Designing a nanobody against an ABM domain-containing protein

The target is an ABM domain-containing protein from a Dehalococcoidia bacterium: MPTTLWRLKVAADKQAEFERLTSQLVRDVAENEPESIFEYRRGVEDPLTYVLFLSFDDEQAFQRYSTADYHTGASGQIMECLAEAPVPDELERF

The starting nanobody, numbered sequentially like the target: EVQLVESGGGVVQPGGSLRLSCVASRIVSRLQLMAWYRQTPGNQRDWLATITRRGKTQYADSVKGRFTVSRDNAKNTVYLQMNSLRPEDTALYYCRDFILGYWGQGTLVTVSS

Computed backbone of the complex, before any changes:
């Protein structure tokens, strides 16, 4: 069960665009991979900090998501909103 | 299986330097979000560094200041420059494409006197 927590820091002038793009990505993932967990949260103390928790049922589900046009088409635009490279935290105990 | 190929590993003495390379044979992701990891026997892979296509970087605290990730987009290559190597840096080093979910095969770095 592939599971990652991402920490993201968004550029101040890109926050609205980031939330628009990621909200659409969340809807697309829910439609295409309804058994996945794919959720963003915004930091309370630092609202330019976000986390994404993603978890897919198996490697096949992750590969469908990773290579799907709705993900690959959005990923570059989302990366352009970041102030820093995102930081992953790999998780294994569900 | 040959989407990502690491090279540049070897045996060095403490305090030495190595530069690792990760060459992508597929251009679909265009290396939008790449990372370096390492793994010691009996342990999980540890994240070391992330780099975006635009060259933004982030590092794990354990290597910050000693390791530098960089890229050459014309060569579809990401590098890890490792300086001031210590025996605890001995590991298999992997690159990863986070957009497409690929791992390389790993390249071994051994730091010993």
């Amino acid at each position: 069960m592939p599971t990652t927590l991402w920490r993201l820091k968004v550029a101040a002038d890109k926050q609205a665009e980031f939330e628009r793009l990621t909200s659409q990505l969340v809807r697309d993932v829910a439609e295409n991979e309804p058994e996945s967990i794919f959720e963003y949260r915004r930091g309370v103390e630092d609202p330019l900090t976000y986390v994404l928790f993603l978890s897919f049922d198996d490697e096949q589900a992750f590969q469908r998501y990773s290579t799907a046009d709705y993900h690959t088409g959005a990923s570059g635009q989302i990366m352009e909103c970041l102030a820093e490279a995102p930081v992953p935290d790999e998780l294994e105990r569900f | 299986e040959v989407q990502l190929v690491e090279s540049g590993g070897g045996v060095v003495q403490p305090g030495g330097s190595l530069r690792l390379s990760c060459v992508a044979s597929r251009i679909v992701s265009r290396l939008q979000l790449m990372a370096w990891y390492r793994q010691t026997p009996g342990n999980q892979r540890d994240w070391l560094a992330t780099i975006t296509r635009r060259g933004k970087t982030q590092y794990a605290d354990s290597v910050k200041g000693r390791f530098t990730v960089s890229r050459d987009n014309a060569k579809n290559t990401v590098y890890l420059q490792m300086n001031s190597l210590r025996p605890e840096d001995t590991a298999l080093y992997y690159c990863r494409d986070f957009i497409l979910g690929y791992w390389g095969q790993g390249t071994l770095v051994t730091v010993s006197s």

All structures and effects of sequence changes here are computed predictions, not measurements.

1. Q: Is R96L/I99L/L100I in the binder a good or bad idea for binding? A: Bad idea; predicted affinity drops sharply. In the starting CDR3, Arg96 forms a salt bridge with target Glu90, Ile99 rests on target Ser75, and Leu100 meets target Thr67 while its backbone hydrogen-bonds to target Ser66. The mutant cannot be placed reliably, so its contacts are unknown. Leucine cannot pair with an acid, which may contribute. The starting design remains the running best.

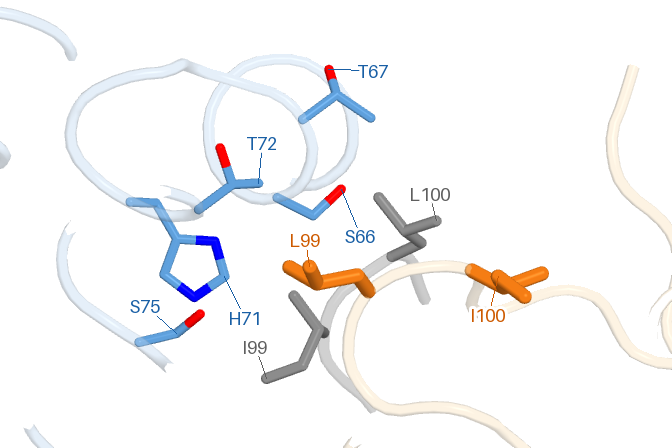
I99L and L100I laid onto the earlier pose, with old side chains gray, new ones orange, and target Ser66, Thr67 and Ser75 among the residues in blue. The close-ups each come from a single predicted structure, whose polar contacts are dashed; the text follows the consensus of the predictions, so the two can differ.

2. Q: Does K56M/T57M/R96K make the binder stick better? A: No, it makes predicted binding much worse. In CDR2, Lys56 lies against Ala83 and Glu84 of a target loop, and Met56 extends that contact to target Leu82 and Ala85. Position 57 only grazes the target either way, and Lys96 preserves the salt bridge. The contacts do not explain the drop, though losing a positive charge beside target Glu84 could matter. The mutant is discarded.

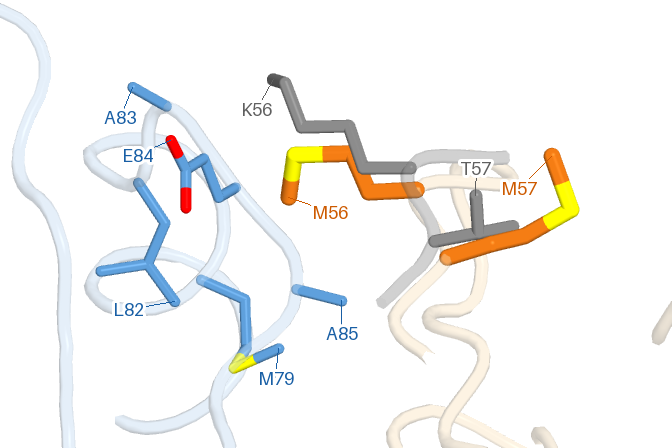
K56M and T57M beside target Leu82, Ala83, Glu84 and Ala85.

3. Q: Assume R54A/Q58W/L100T is introduced. Is binding predicted to drop? A: No, it is predicted to rise. In CDR2, Ala54 gives up a salt bridge with target Glu80. Gln58 hydrogen-bonds to target Glu84, whereas Trp58 spreads over target Leu82, Glu84, Ala85 and Pro86 and bonds to the target's Ala83 backbone. Thr100 moves the CDR3 backbone bond from target Ser66 to Gln63. The binder shifts, so its Thr52 and Lys56 hydrogen-bond to target Glu80, while its Tyr37 lets go of target Glu90. A broad ring plausibly suits the loop, but no swap is tested alone. This mutant becomes the running best.

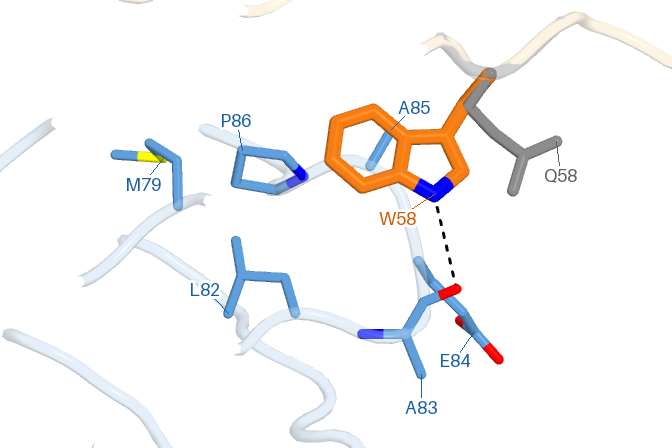
Q58W against target Leu82 through Pro86, with the old binder laid onto the new pose.

4. Q: Is L33F/T50F/K56L a good or bad idea? A: Bad idea; modelled binding falls steeply. Leu33 in CDR1 sits on a hydrophobic patch of target Trp6, Met79 and Pro86, and Phe33 keeps only the last two. Phe50 in CDR2 gains packing on target Ala85. Leu56 has no amine to continue the lysine's hydrogen bonds to the backbone of target Glu80 and Leu82, and binder Thr100 loses its bond too. The added bulk apparently fails to repay these losses, and the running best stands.

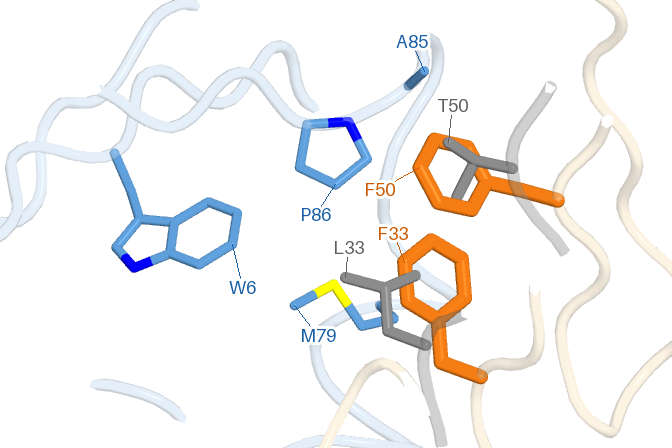
L33F and T50F near target Trp6, Met79, Ala85 and Pro86.

5. Q: Does S29P help the binder hold the target? A: No, it makes predicted binding worse. Ser29 in CDR1 just brushes target Thr72, and Pro29 makes no consistent contact. So small a change in contacts explains little; proline may instead restrict the loop's shape unfavorably in this design. The swap is set aside.

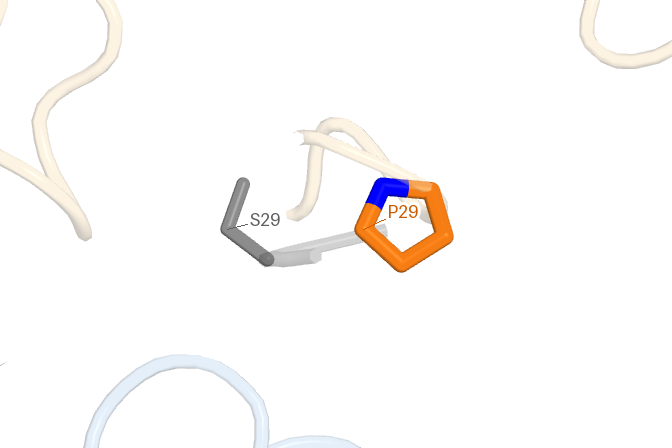
S29P with the old binder laid onto the new pose and no target residue near enough to draw.

6. Q: Suppose K56I/F98Y/T100S is introduced. Is binding predicted to drop? A: Yes, and by a lot. Ile56 leans on target Glu80 but cannot make the lysine's hydrogen bonds. In CDR3, Tyr98 covers target Trp6 and Pro88 as phenylalanine does, while Ser100 loses the backbone bond to target Gln63. Binder Thr52 also releases target Glu80. The missing polar contacts are a likely cause, and the running best is unchanged.

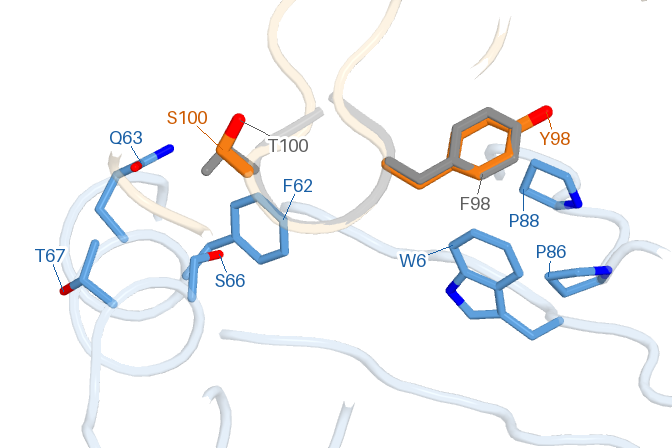
F98Y and T100S near target Trp6, Gln63, Ser66 and Pro88.

7. Q: Is S29P/F98Q/I99F a good or bad idea? A: Good idea; predicted affinity rises. Pro29 now rests on target Thr67, and Gln98 largely gives up the packing on target Trp6 and Pro88. Where Ile99 touches target Ser66 and His71, Phe99 reaches target Trp6, His71, Ser75 and Met79 and adds a backbone bond to target Ser66. Binder Gln32 also gains target Thr72. Since S29P alone is unfavorable, the gain probably comes from the CDR3 swaps or from the combination. All three enter the running best.

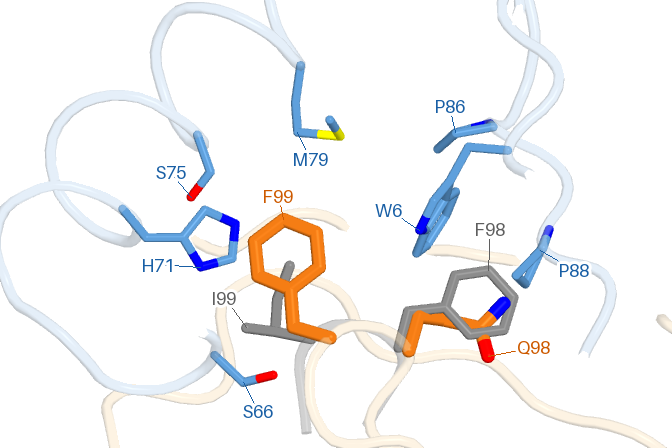
I99F and F98Q among target Trp6, Ser66, His71, Ser75, Met79 and Pro88.

8. Q: Does A54Q make the binder stick better? A: No, predicted binding stays roughly where it is. Ala54 skims target Glu80, and the longer glutamine only skims target Gly76 and Glu80. This CDR2 position seems to lie at the rim, where a flexible polar side chain finds little to hold. Ala54 stays.

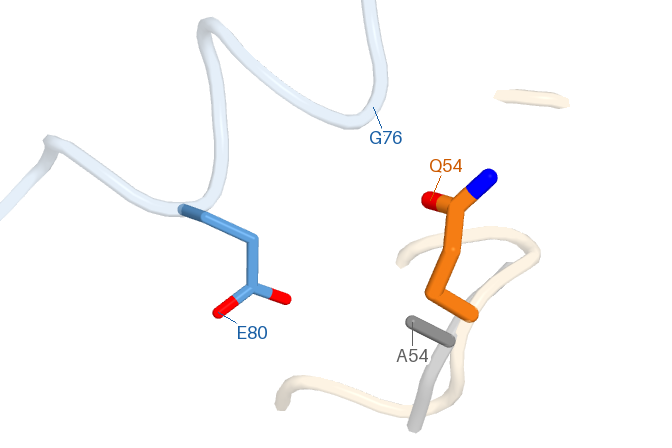
A54Q near target Gly76 and Glu80.

9. Q: Assume Q98E/F99L/T100P is introduced. Is binding predicted to drop? A: Yes, sharply. Glu98 is as lightly engaged as the glutamine but adds a negative charge facing an acidic target. Leu99 keeps only target Trp6 and loses the backbone bond to target Ser66. Pro100 contacts target Phe62 and Ser66 but no longer bonds to target Gln63. Proline lacks a backbone NH and constrains the chain, so it may disturb both bonds. None of these swaps is kept.

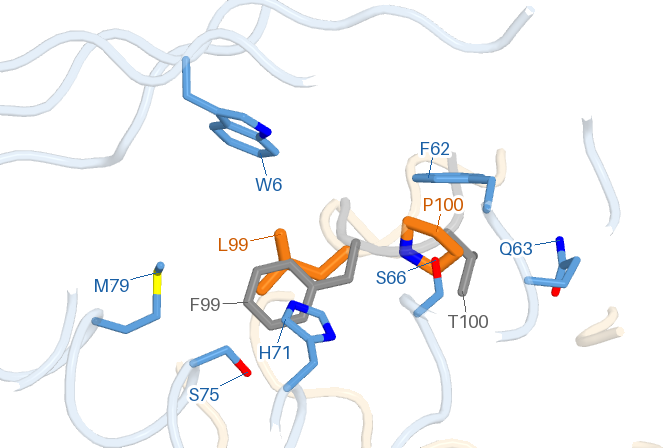
F99L and T100P near target Trp6, Phe62, Gln63 and Ser66.

10. Q: Is P29L/R96K/F99L a good or bad idea? A: Neither, really; modelled binding holds steady. Leu29 leaves target Thr67, but binder Val28 takes over there. Lys96 maintains the salt bridge with target Glu90. This time Leu99 touches target Trp6 and His71 and keeps its backbone bond to target Ser66. That suggests neither R96K nor F99L alone accounts for the large drops in mutants 2 and 9. The running best stands.

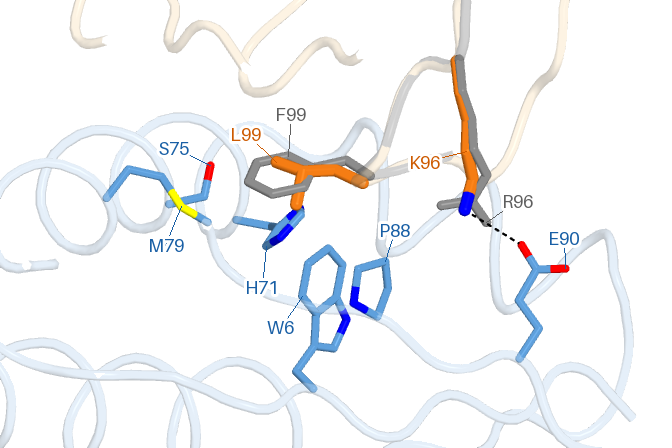
F99L and R96K near target Trp6, His71 and Glu90.

11. Q: Does F99N improve the binder's grip? A: No, predicted binding is about the same. Asn99 gives up the ring's contacts with target Trp6, Ser75 and Met79, yet retains target His71 and the backbone bond to target Ser66. This single swap implies that the aromatic ring is dispensable and that backbone placement may matter more. Phe99 stays.

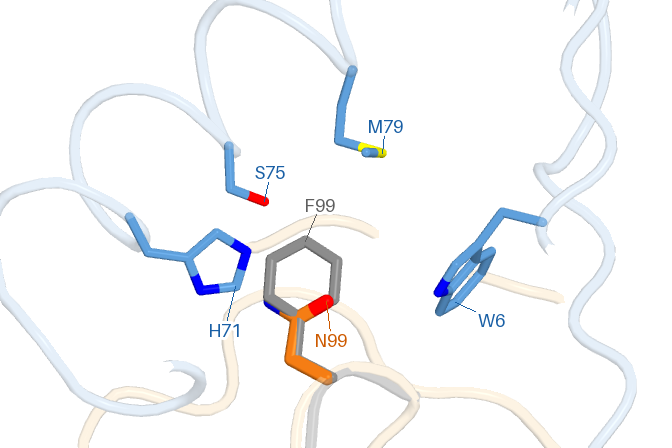
F99N near target Trp6, His71, Ser75 and Met79.

12. Q: Suppose T50S/G101F/Y102W is introduced. Is binding predicted to drop? A: No, it is predicted to stay level. Ser50 loses a faint contact with target Ala85. In CDR3, Phe101 reaches target Thr4, Phe62, Pro88 and Glu90, where glycine hardly touches, and Trp102 replaces tyrosine against target Gln63. However, binder Leu33 loses target Pro86, and binder Trp58 loses its bond to target Ala83. The gains and losses may cancel, and the mutant is not adopted.

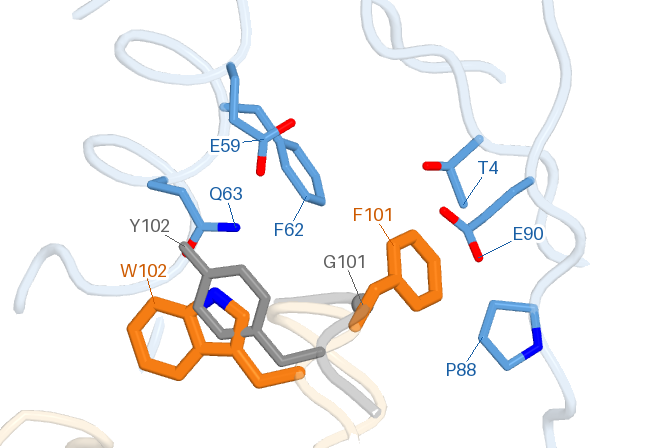
G101F and Y102W near target Thr4, Phe62, Gln63, Pro88 and Glu90.

13. Q: Is T52V/A54V/W58F a good or bad idea? A: Bad idea; predicted affinity falls a long way. Val52 meets target Met79 as threonine does, and Val54 remains marginal beside target Glu80. Phe58 covers only target Glu84 and Ala85, losing target Leu82, Pro86 and the hydrogen bond to target Ala83. Its smaller ring, which has no NH to donate, is the likeliest cause, although the valines may contribute. The running best stands.

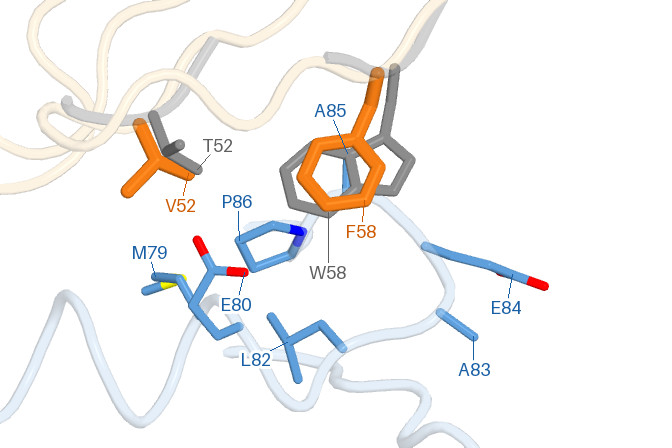
W58F and T52V near target Met79 and Leu82 through Pro86.

14. Q: Does Q32G/L33F/T100S make the binder stick better? A: No, it makes predicted binding worse. Gly32 in CDR1 has no side chain to rest on target Thr72, while Phe33 keeps all of the leucine's partners. Ser100 again loses the backbone bond to target Gln63, and binder Phe99 loses its own to target Ser66. Threonine's branched side chain may help hold CDR3 in shape. The mutant is discarded.

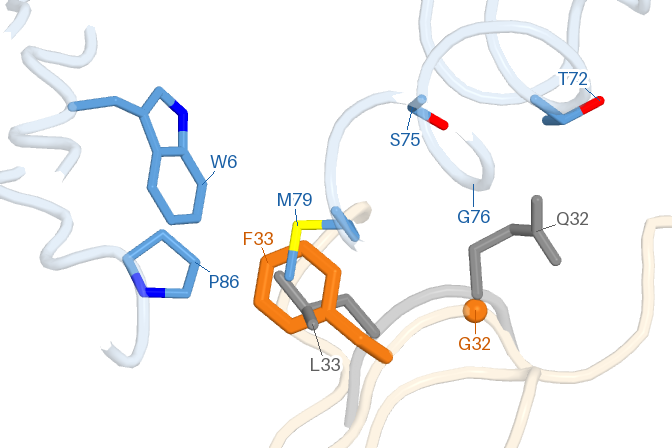
L33F and Q32G near target Trp6, Thr72, Met79 and Pro86.

15. Q: Assume A54V/F99R/G101P is introduced. Is binding predicted to drop? A: Yes, steeply. Val54 still only grazes target Glu80. Arg99 makes glancing contacts in place of the ring's packing, and Pro101 meets target Glu90. The backbone bonds from binder positions 99 and 100 both disappear. Since asparagine is tolerated at 99, a distorted CDR3 is a likelier explanation than the missing ring. Nothing is carried forward.

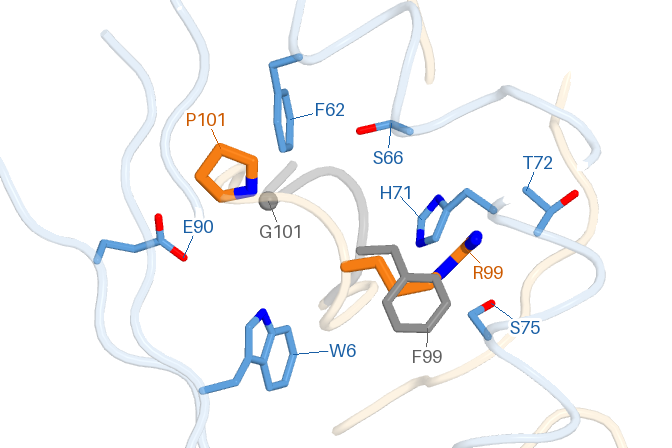
F99R and G101P near target Trp6, Ser66, His71 and Glu90.

16. Q: Is M34V a good or bad idea? A: Good idea; predicted affinity rises. Neither residue at this CDR1 position makes lasting contact with the target, though binder Phe99 trades target Trp6 for Thr72. Position 34 usually faces the nanobody core, so valine may act by adjusting how the loops sit, but the contacts do not settle this. The swap joins the running best.

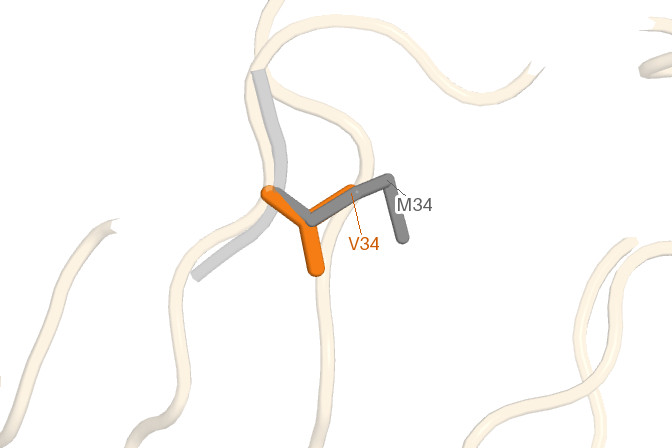
M34V, with no target residue near enough to draw.

17. Q: Does L33R/F99A/T100I strengthen binding? A: No, predicted binding weakens. The binder adopts a different pose, in which Arg33 leaves the hydrophobic patch for salt bridges with target Glu59 and Glu90. Ala99 touches only target Trp6, Ile100 just brushes target Met79, and both lose their backbone bonds. The new charge pairs apparently cannot replace the old fit, so the running best stands.

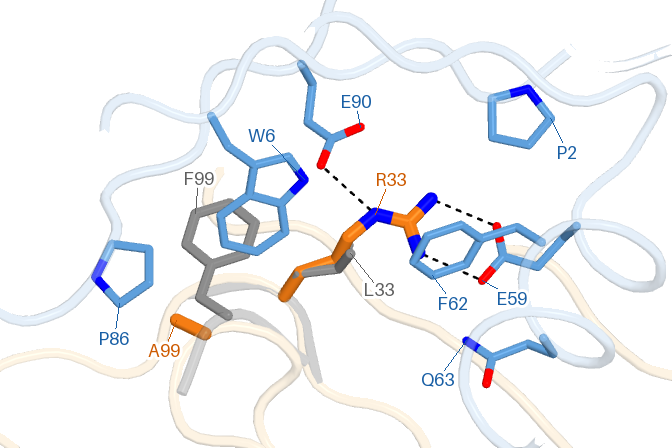
L33R and F99A near target Trp6, Glu59, Phe62 and Glu90, with the old binder laid onto the new pose.

The best design overall is mutant 16, which carries S29P/M34V/R54A/Q58W/F98Q/I99F/L100T. It has a confidently modelled interface and is predicted to bind far better than the start.

Its sequence is: EVQLVESGGGVVQPGGSLRLSCVASRIVPRLQLVAWYRQTPGNQRDWLATITRAGKTWYADSVKGRFTVSRDNAKNTVYLQMNSLRPEDTALYYCRDQFTGYWGQGTLVTVSS

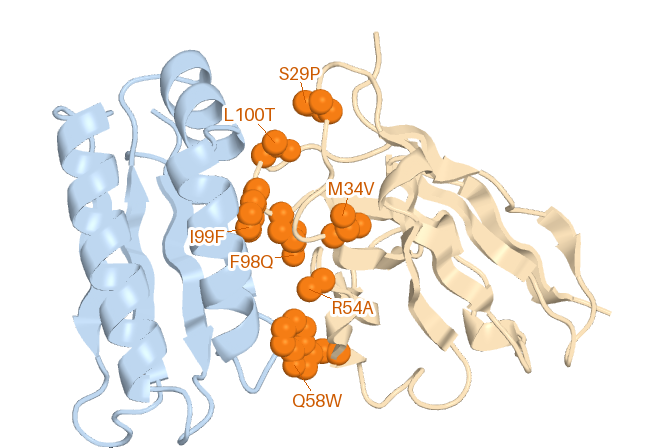
The final complex, with the target pale blue, the binder pale orange and side chains that differ from the start as orange spheres.

Against the target's loop from Leu82 to Pro86, the predictions favor tryptophan at binder position 58, for its breadth and its hydrogen bond, with Lys56 bonding to the target backbone nearby. They favor leucine at binder 33 on target Trp6, Met79 and Pro86, and a positive side chain at binder 96 opposite target Glu90. Along the target's helices, they favor a CDR3 whose backbone bonds to target Ser66 and Gln63, with threonine at binder 100 and phenylalanine, leucine or asparagine at binder 99. Valine at binder 34 appears to help indirectly.

The predictions disfavor mutants with a hydrophobic residue at binder 56, a smaller ring at 58, phenylalanine or arginine at 33, serine at 100, or proline at 100 or 101. Each of these appears only alongside other swaps, so individual blame is uncertain. Extra packing or new salt bridges bring no predicted gain in mutants that also give up the CDR3 backbone bonds.